Designing a minibinder against a Streptomyces DinB family protein

How can a small protein cover greasy side chains while also satisfying the charges and backbone groups beside them? This site on a DinB family protein from Streptomyces mixes aromatic residues on helices with loops rich in acidic and polar groups. Burying the aromatics is generally favorable, but any polar group that gives up its water needs a new partner.

The target sequence is: MAPSLERPPFQADERTALIGWLDLQRQILRWKCEGLSEEDARRSVVPTSPAMTMAGLISHMRWVEHTWLEVLFLGGDETVNPAFGESEEDDDWRTDGVPLEQLLVDYESQCARSNEIVATASLDDTGRHPKYGDGEIDLRWMLIHLIEETGRHAGHADIVRELIDGSKGYY

The starting binder, 69 residues long, is: MRPKSLKQQLVDLVQFMDAEEAVRVAKEFAKENGVSPEDAKDWLIFAQLVSGGPGRFSPRRLRRELEAE

Predicted structure:
């Protein structure tokens, strides 16, 4: 049985609609991990994109939210984020043997932090990072981008999960 | 309407490219427009963040590749 997934209201103010659509994509992504063994979570099933595993997708989306909201929007410390790392192994898809269960906890924690950031700001407020778009990109744009990217990767998760064990989504 | 900045022009130019091709194109763009390798690096980092896919070059690798002859 699919978990209870809530769509945003058919009529809502802009903030409610944006947060609701993002939450829906987050829930879909997490739902595709249900029932997956730790071994299968790390299976590479796309030969030309070996990092695109279920575990990698969860790790990546944690760091995508951190990138846009903590680093770019708040102007926070990018050195803790592997997307900004200095080595060839510093991409945000790498999981280094961290169990999927822990990756999901970390993703949920980041999503909660993301929600706190968004709650304290106007959609018209702009990012404050001096290198990566100081004053150029507003929170509205960042939320729409997060909806787009989370949804695109949920679609990747659909395919990866089907290749692993034949499970098909419906909702 | 204001014209696109050099940053926006480069980001738009390299979107949909993999990292190797994006670096090759950015080197030519930077040479033609007097953009420093450090600025081109920062702009390519941003372009990779927007793309959201795997296969990114690290900031250190981007700088090294952009400075290579």
């Amino acid at each position: 049985m699919a978990p209870s997934l809530e769509r945003p209201p058919f009529q809502a103010d802009e903030r409610t609609a944006l947060i609701g659509w993002l939450d829906l994509q987050r829930q879909i992504l997490r739902w595709k991990c249900e029932g997956l063994s730790e071994e299968d979570a790390r299976r590479s099933v796309v030969p030309t994109s070996p990092a695109m595993t279920m575990a990698g997708l969860i790790s990546h989306m944690r760091w995508v939210e951190h990138t846009w909201l903590e680093v770019l929007f708040l102007g926070g410390d990018e050195t803790v984020n592997p997307a900004f790392g200095e080595s060839e192994e510093d991409d945000d898809w790498r999981t280094d043997g961290v169990p999927l269960e822990q990756l999901l906890v970390d993703y949920e924690s980041q999503c909660a932090r993301s929600n706190e950031i968004v709650a304290t700001a106007s959609l018209d407020d702009t990012g404050r990072h001096p290198k990566y778009g100081d004053g150029e990109i507003d929170l509205r744009w960042m939320l729409i981008h997060l909806i787009e990217e989370t949804g695109r990767h949920a679609g990747h998760a659909d395919i990866v999960r089907e290749l692993i064990d034949g499970s098909k989504g419906y909702y | 309407m204001r014209p696109k900045s050099l940053k926006q022009q480069l980001v738009d130019l390299v979107q949909f490219m993999d990292a190797e091709e994006a670096v090759r194109v950015a080197k030519e763009f930077a040479k033609e427009n007097g953009v420093s390798p450090e600025d081109a690096k920062d702009w390519l980092i941003f372009a990779q963040l927007v793309s959201g896919g795997p296969g990114r070059f690290s900031p250190r690798r981007l700088r090294r590749e952009l400075e290579a002859e």

All structures and binding outcomes here are computational estimates, and none has been measured.

In the starting model, binder helix 3 lays I45, F46, L49 and V50 against a patch that includes target W68, L72 and F84. Binder K7, on helix 1, pairs with target E136. The loop after helix 3 and the start of helix 4 meet the target between F84 and W93. This binder is the first working design.

1. The first design changes R to L at position 56, in the loop, and P to S at position 59, on helix 4. Predicted affinity holds about level, and neither change is kept. Position 56 gives up its salt bridge with target D92, while the serine trades proline's packing against target F84 and G85 for a hydrogen bond to the A83 backbone. The binder shifts, and its R60 and R63 find new bonds to the target backbone, which may compensate.

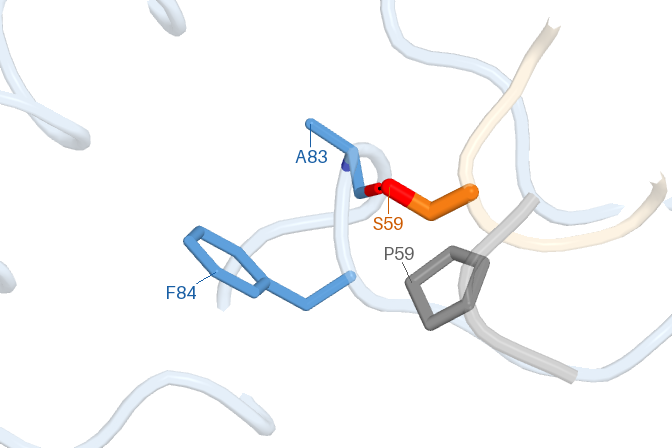
P to S at position 59 near target A83 and F84, with the old binder laid onto the new pose; in close-ups the old side chain is gray, the new one orange and target residues blue. Here and below, any dashes link polar atoms that lie close in one sampled model; the description keeps to bonds found in a majority of the models.

2. Changing G to T at position 52 and P to V at position 54, both in the loop, makes no clear predicted difference. Threonine loses glycine's backbone bond to target H60 but keeps the one to H153, rests against E149 and hydrogen-bonds to R152. Valine touches target W93 as proline does. The exchanges seem to balance, and the working design stands.

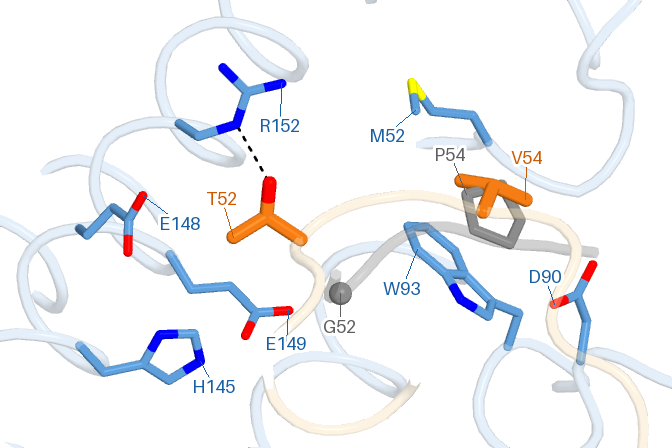
G to T at position 52 and P to V at position 54, with target residues including W93, E149 and R152.

3. With L to M at position 49, on helix 3, predicted affinity is essentially unchanged. Leucine contacts target T67 and F84, whereas methionine reaches W68, L72 and F84. The patch apparently accepts either nonpolar side chain, and leucine stays.

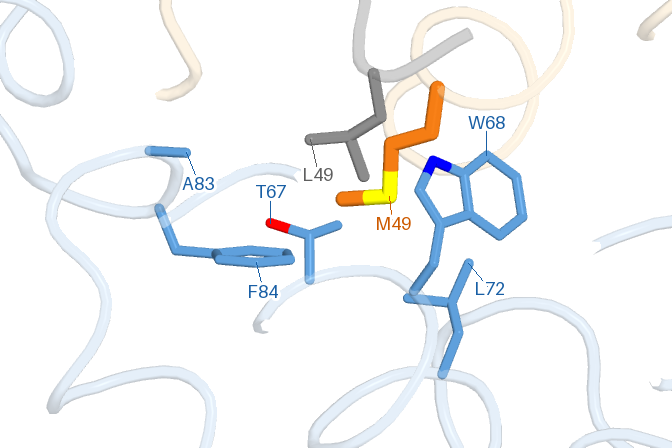
L to M at position 49 among target T67, W68, L72, A83 and F84.

4. This design changes K to R at position 7 and R to H at position 63, and predicted affinity rises. Arginine retains the salt bridge to target E136, lies against that residue and adds a hydrogen bond to the Y132 backbone. Its broad guanidinium group can serve several partners at once. Position 63, on helix 4, has no lasting contact before or after, so R7 is the likelier cause, though it is not tested alone. Both changes carry forward.

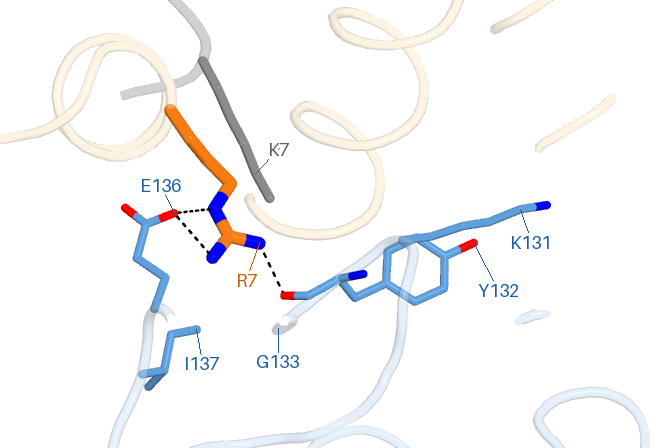
K to R at position 7 beside target Y132, G133 and E136.

5. G to L at position 53, in the loop, together with P to I at position 59, gives a predicted loss. Position 53 goes from grazing target W93 to grazing H156. Isoleucine keeps proline's contact with target F84 but not with E86, and binder R7 loses its backbone partner. Glycine permits unusual turns and proline restrains the chain, so either replacement could disturb the local shape. Both are dropped.

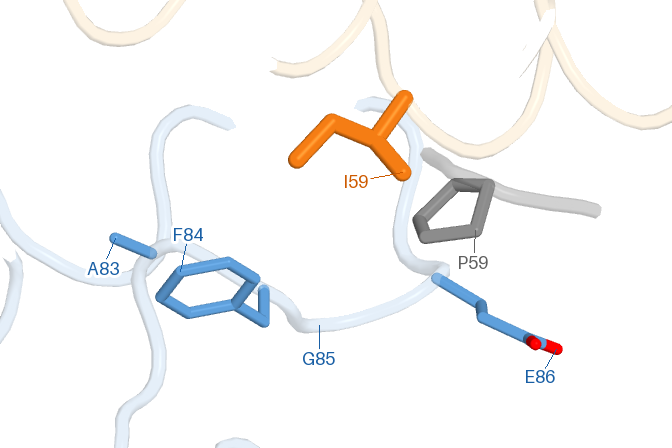
P to I at position 59 with target A83, F84, G85 and E86.

6. A single change on helix 3, D to N at position 42, brings a predicted gain and is kept. Both side chains sit against target K131 and Y132. Elsewhere, binder S58 and R61 engage target E86 and E88, while binder R7 and G52 lose hydrogen bonds. Removing a negative charge may suit this generally acidic site, but the local contacts do not explain the result.

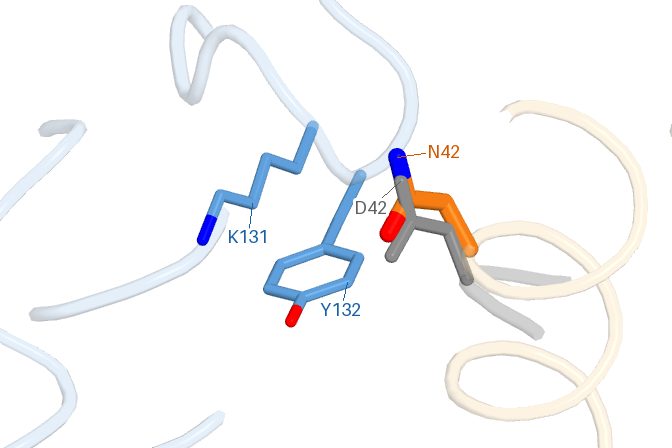
D to N at position 42 next to target K131 and Y132.

7. Next come P to M at position 54, F to M at position 57 and H to R at position 63. Predicted affinity rises, and this becomes the working design. Proline 54 has no stable partner by this stage, whereas the long, flexible methionine reaches target S49, A51, M52 and W93. The restored R63 forms a salt bridge with target E86, and loop position 57 still only brushes E88. Binder G52 also regains its backbone bonds to target H60 and H153. Packing and charge pairing may both contribute.

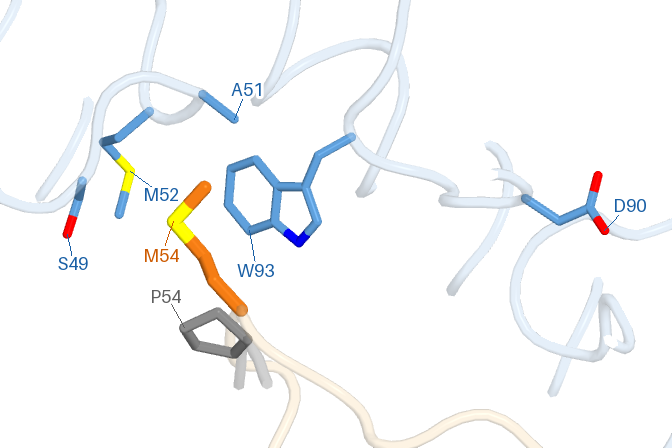
P to M at position 54 with target S49, A51, M52, D90 and W93.

8. Changing V to I at position 50, on helix 3, leaves predicted affinity about where it is. Both residues lie against target W68 and W141, so the extra carbon finds no new partner. Binder R7 loses its present contacts with target K131 and Y132 without evident cost. Valine remains.

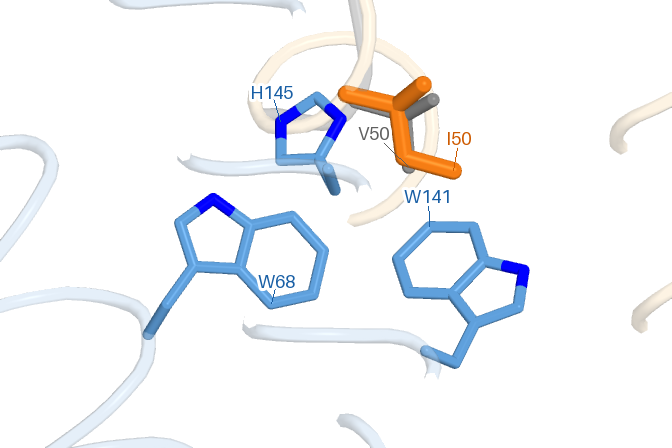
V to I at position 50 near target W68, W141 and H145.

9. This design combines S to P at position 5, L to I at position 49 and P to L at position 59, and predicted affinity falls sharply. Proline, near the binder's N terminus, lacks the hydroxyl with which serine bonds to target E136. Isoleucine keeps target F84 but exchanges T67 for L72 and Y132, and position 59 moves from target G85 and E86 to F84. The whole binder shifts, so blame cannot be placed on one change. None is kept.

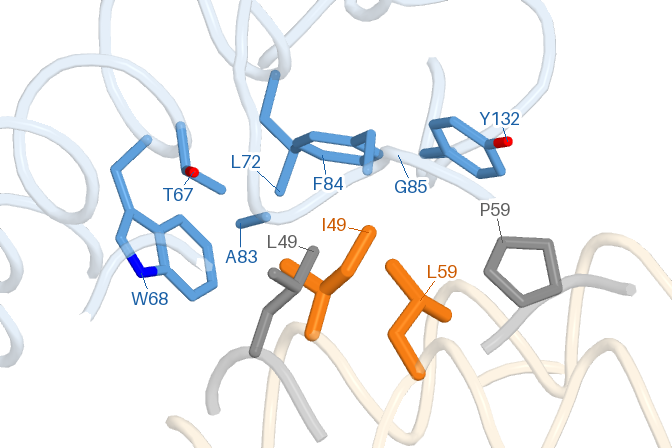
L to I at position 49 and P to L at position 59, with target residues including T67, L72, F84 and Y132.

10. L to H at position 49 with R to Q at position 56 produces a large predicted loss. In the working design, R56 now lies against target A83 and hydrogen-bonds to the backbone of G85, S87 and D90. The shorter, neutral glutamine holds none of these. Histidine keeps target T67 and F84 and adds A83, but places a polar ring on a largely greasy surface. Either effect could be costly, and the design is set aside.

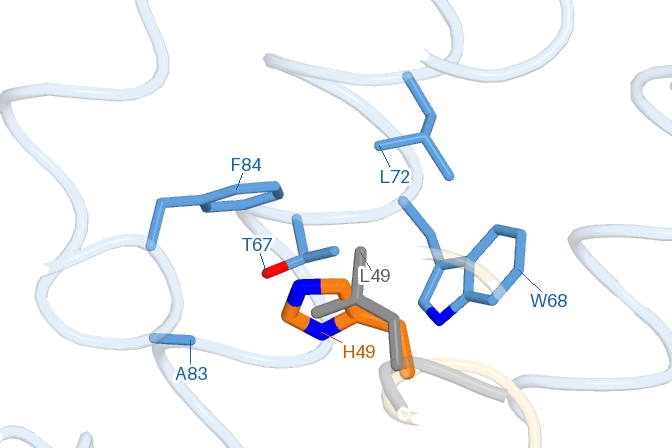
L to H at position 49 among target T67, W68, L72, A83 and F84.

11. On its own, S to K at position 58 makes predicted affinity fall steeply. This loop serine nestles against target S87 and E88, hydrogen-bonding to E88 and to the E86 backbone. Lysine finds no lasting partner, the binder moves, and its I45 leaves target F84. A positive charge looks attractive near glutamates, but the position seems to need a small hydrogen-bonding group. Serine stays.

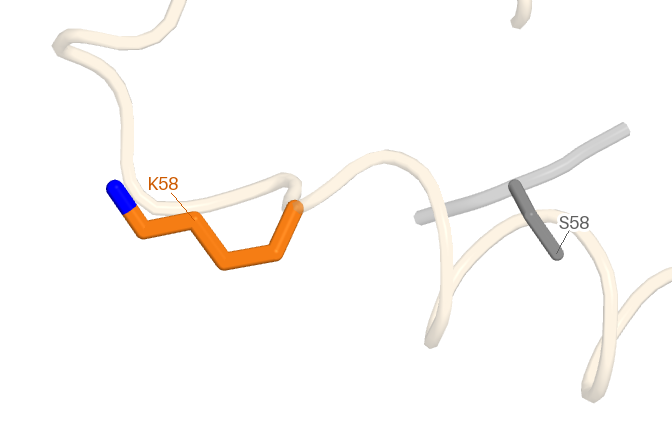
S to K at position 58, with the old binder laid onto the new pose and no target residue close enough to draw.

12. The changes here are R to Y at position 7, N to E at position 42 and P to K at position 59. The predicted loss is large. Tyrosine touches target E136 and bonds to the G133 backbone, but cannot form a salt bridge. Glutamate keeps target K131, loses Y132 and restores the negative charge removed in design 6. Lysine leaves target G85 and E86 and only skims A83. Each is a plausible contributor, and all are discarded.

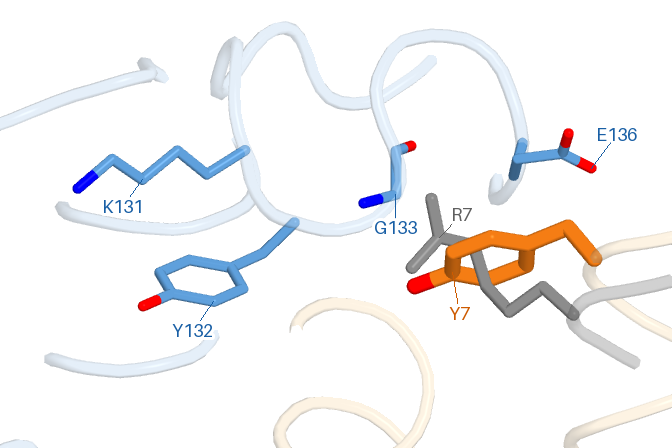
R to Y at position 7 beside target K131, Y132, G133 and E136.

13. At the end of helix 3, V to Q at position 50 and S to E at position 51 lower predicted affinity. Their partners persist: target W68 and W141 for position 50, and target R152 for the backbone of position 51. The contacts therefore explain little, although burying a polar amide against tryptophans may carry a cost. The working design is unchanged.

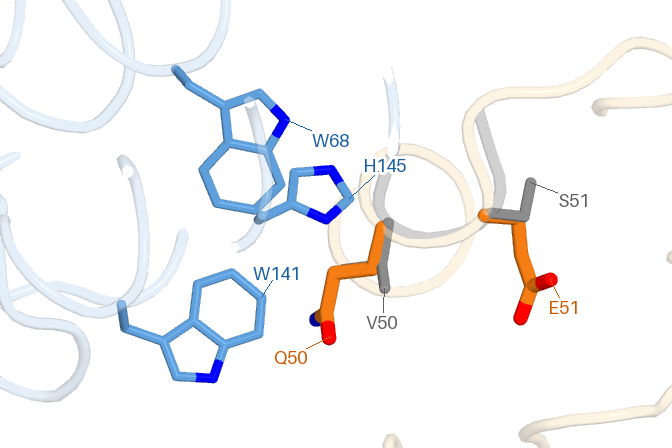
V to Q at position 50 and S to E at position 51, with target W68, W141 and H145.

14. R to K at position 56 causes a large predicted loss and is not kept. Lysine preserves the charge but none of arginine's bonds to the backbone of target G85, S87 and D90, and the binder shifts. This suggests that the guanidinium's hydrogen-bonding geometry matters more than charge alone. Design 1 tolerates losing this arginine, perhaps because at that stage it pairs with target D92 and has no such network.

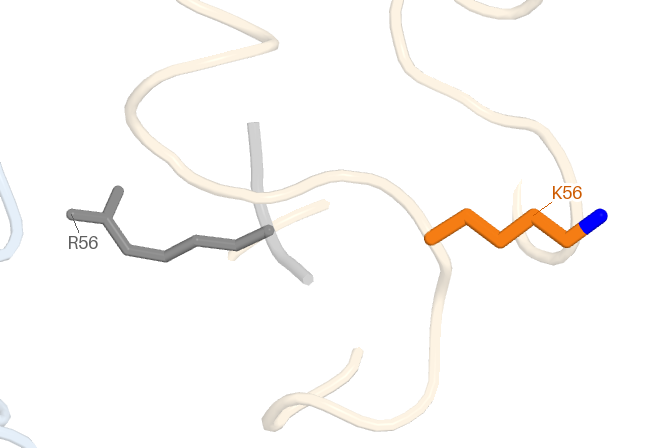
R to K at position 56, with the old binder laid onto the new pose and no target residue near enough to show.

15. With R to E at position 24, on helix 2, and F to L at position 46, on helix 3, predicted affinity rises. Both changes are adopted. Position 24 has no regular target contact in either form. Leucine keeps target W68 and I137 while giving up L72, and binder R61 regains its salt bridge with target E88. The smaller side chain may let the helix settle better, but its effect cannot be separated from the charge reversal.

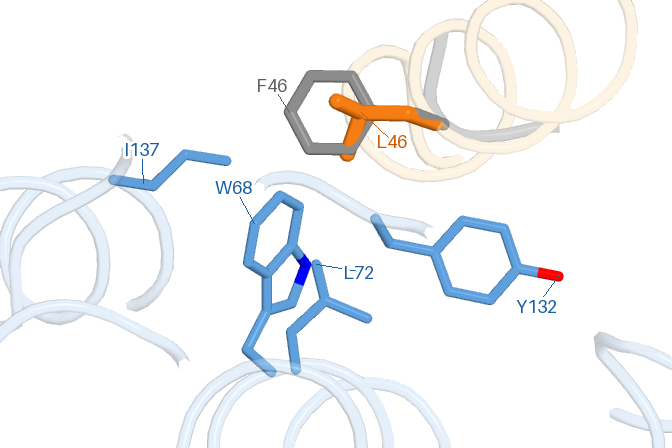
F to L at position 46 among target W68, L72, Y132 and I137.

16. Q to E at position 8, on helix 1, and M to P at position 54 give a predicted loss, and neither is retained. Glutamine scarcely meets target E136, while glutamate puts a like charge close to it. Proline keeps target W93 but loses A51, M52 and D90, and nearby binder R56 loses bonds to the target backbone. Repulsion and a less well seated loop are both reasonable explanations.

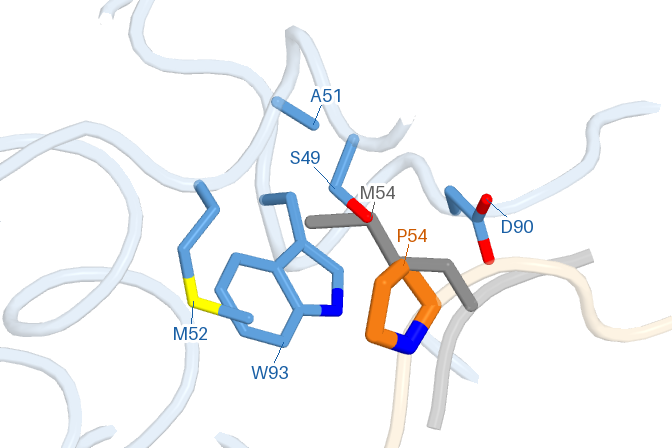
M to P at position 54 with target S49, A51, M52, D90 and W93.

The best design overall is design 15: MRPKSLRQQLVDLVQFMDAEEAVEVAKEFAKENGVSPEDAKNWLILAQLVSGGMGRMSPRRLRRELEAE

It differs from the start by R7, E24, N42, L46, M54 and M57. Its predicted affinity is far higher, and its interface is modelled with confidence.

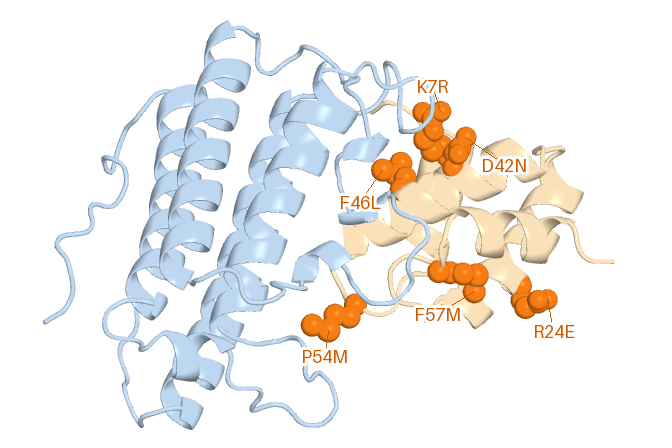
The whole final complex, with the target pale blue, the binder pale orange and side chains that differ from the start as orange spheres.

What does this target want from a binder? The predictions favor a nonpolar face on helix 3, made of I45, L46, L49 and V50, over target W68, F84 and their neighbors. Methionine at 49 or isoleucine at 50 is tolerated, while designs with polar residues there fare worse. In the binder's loop, the clearest preferences are arginine at 56 and serine at 58, both hydrogen-bonding to the target backbone, and lysine replaces neither. Neutral asparagine is favored over aspartate at 42.

Less certainly, because these changes come in combinations, the predictions favor methionine at 54 beside target W93, serine at 5 and arginine at 7 facing target E136, and the existing glycine at 53 and proline at 59. On the same kind of evidence, they discourage acidic side chains at binder positions 8 and 51.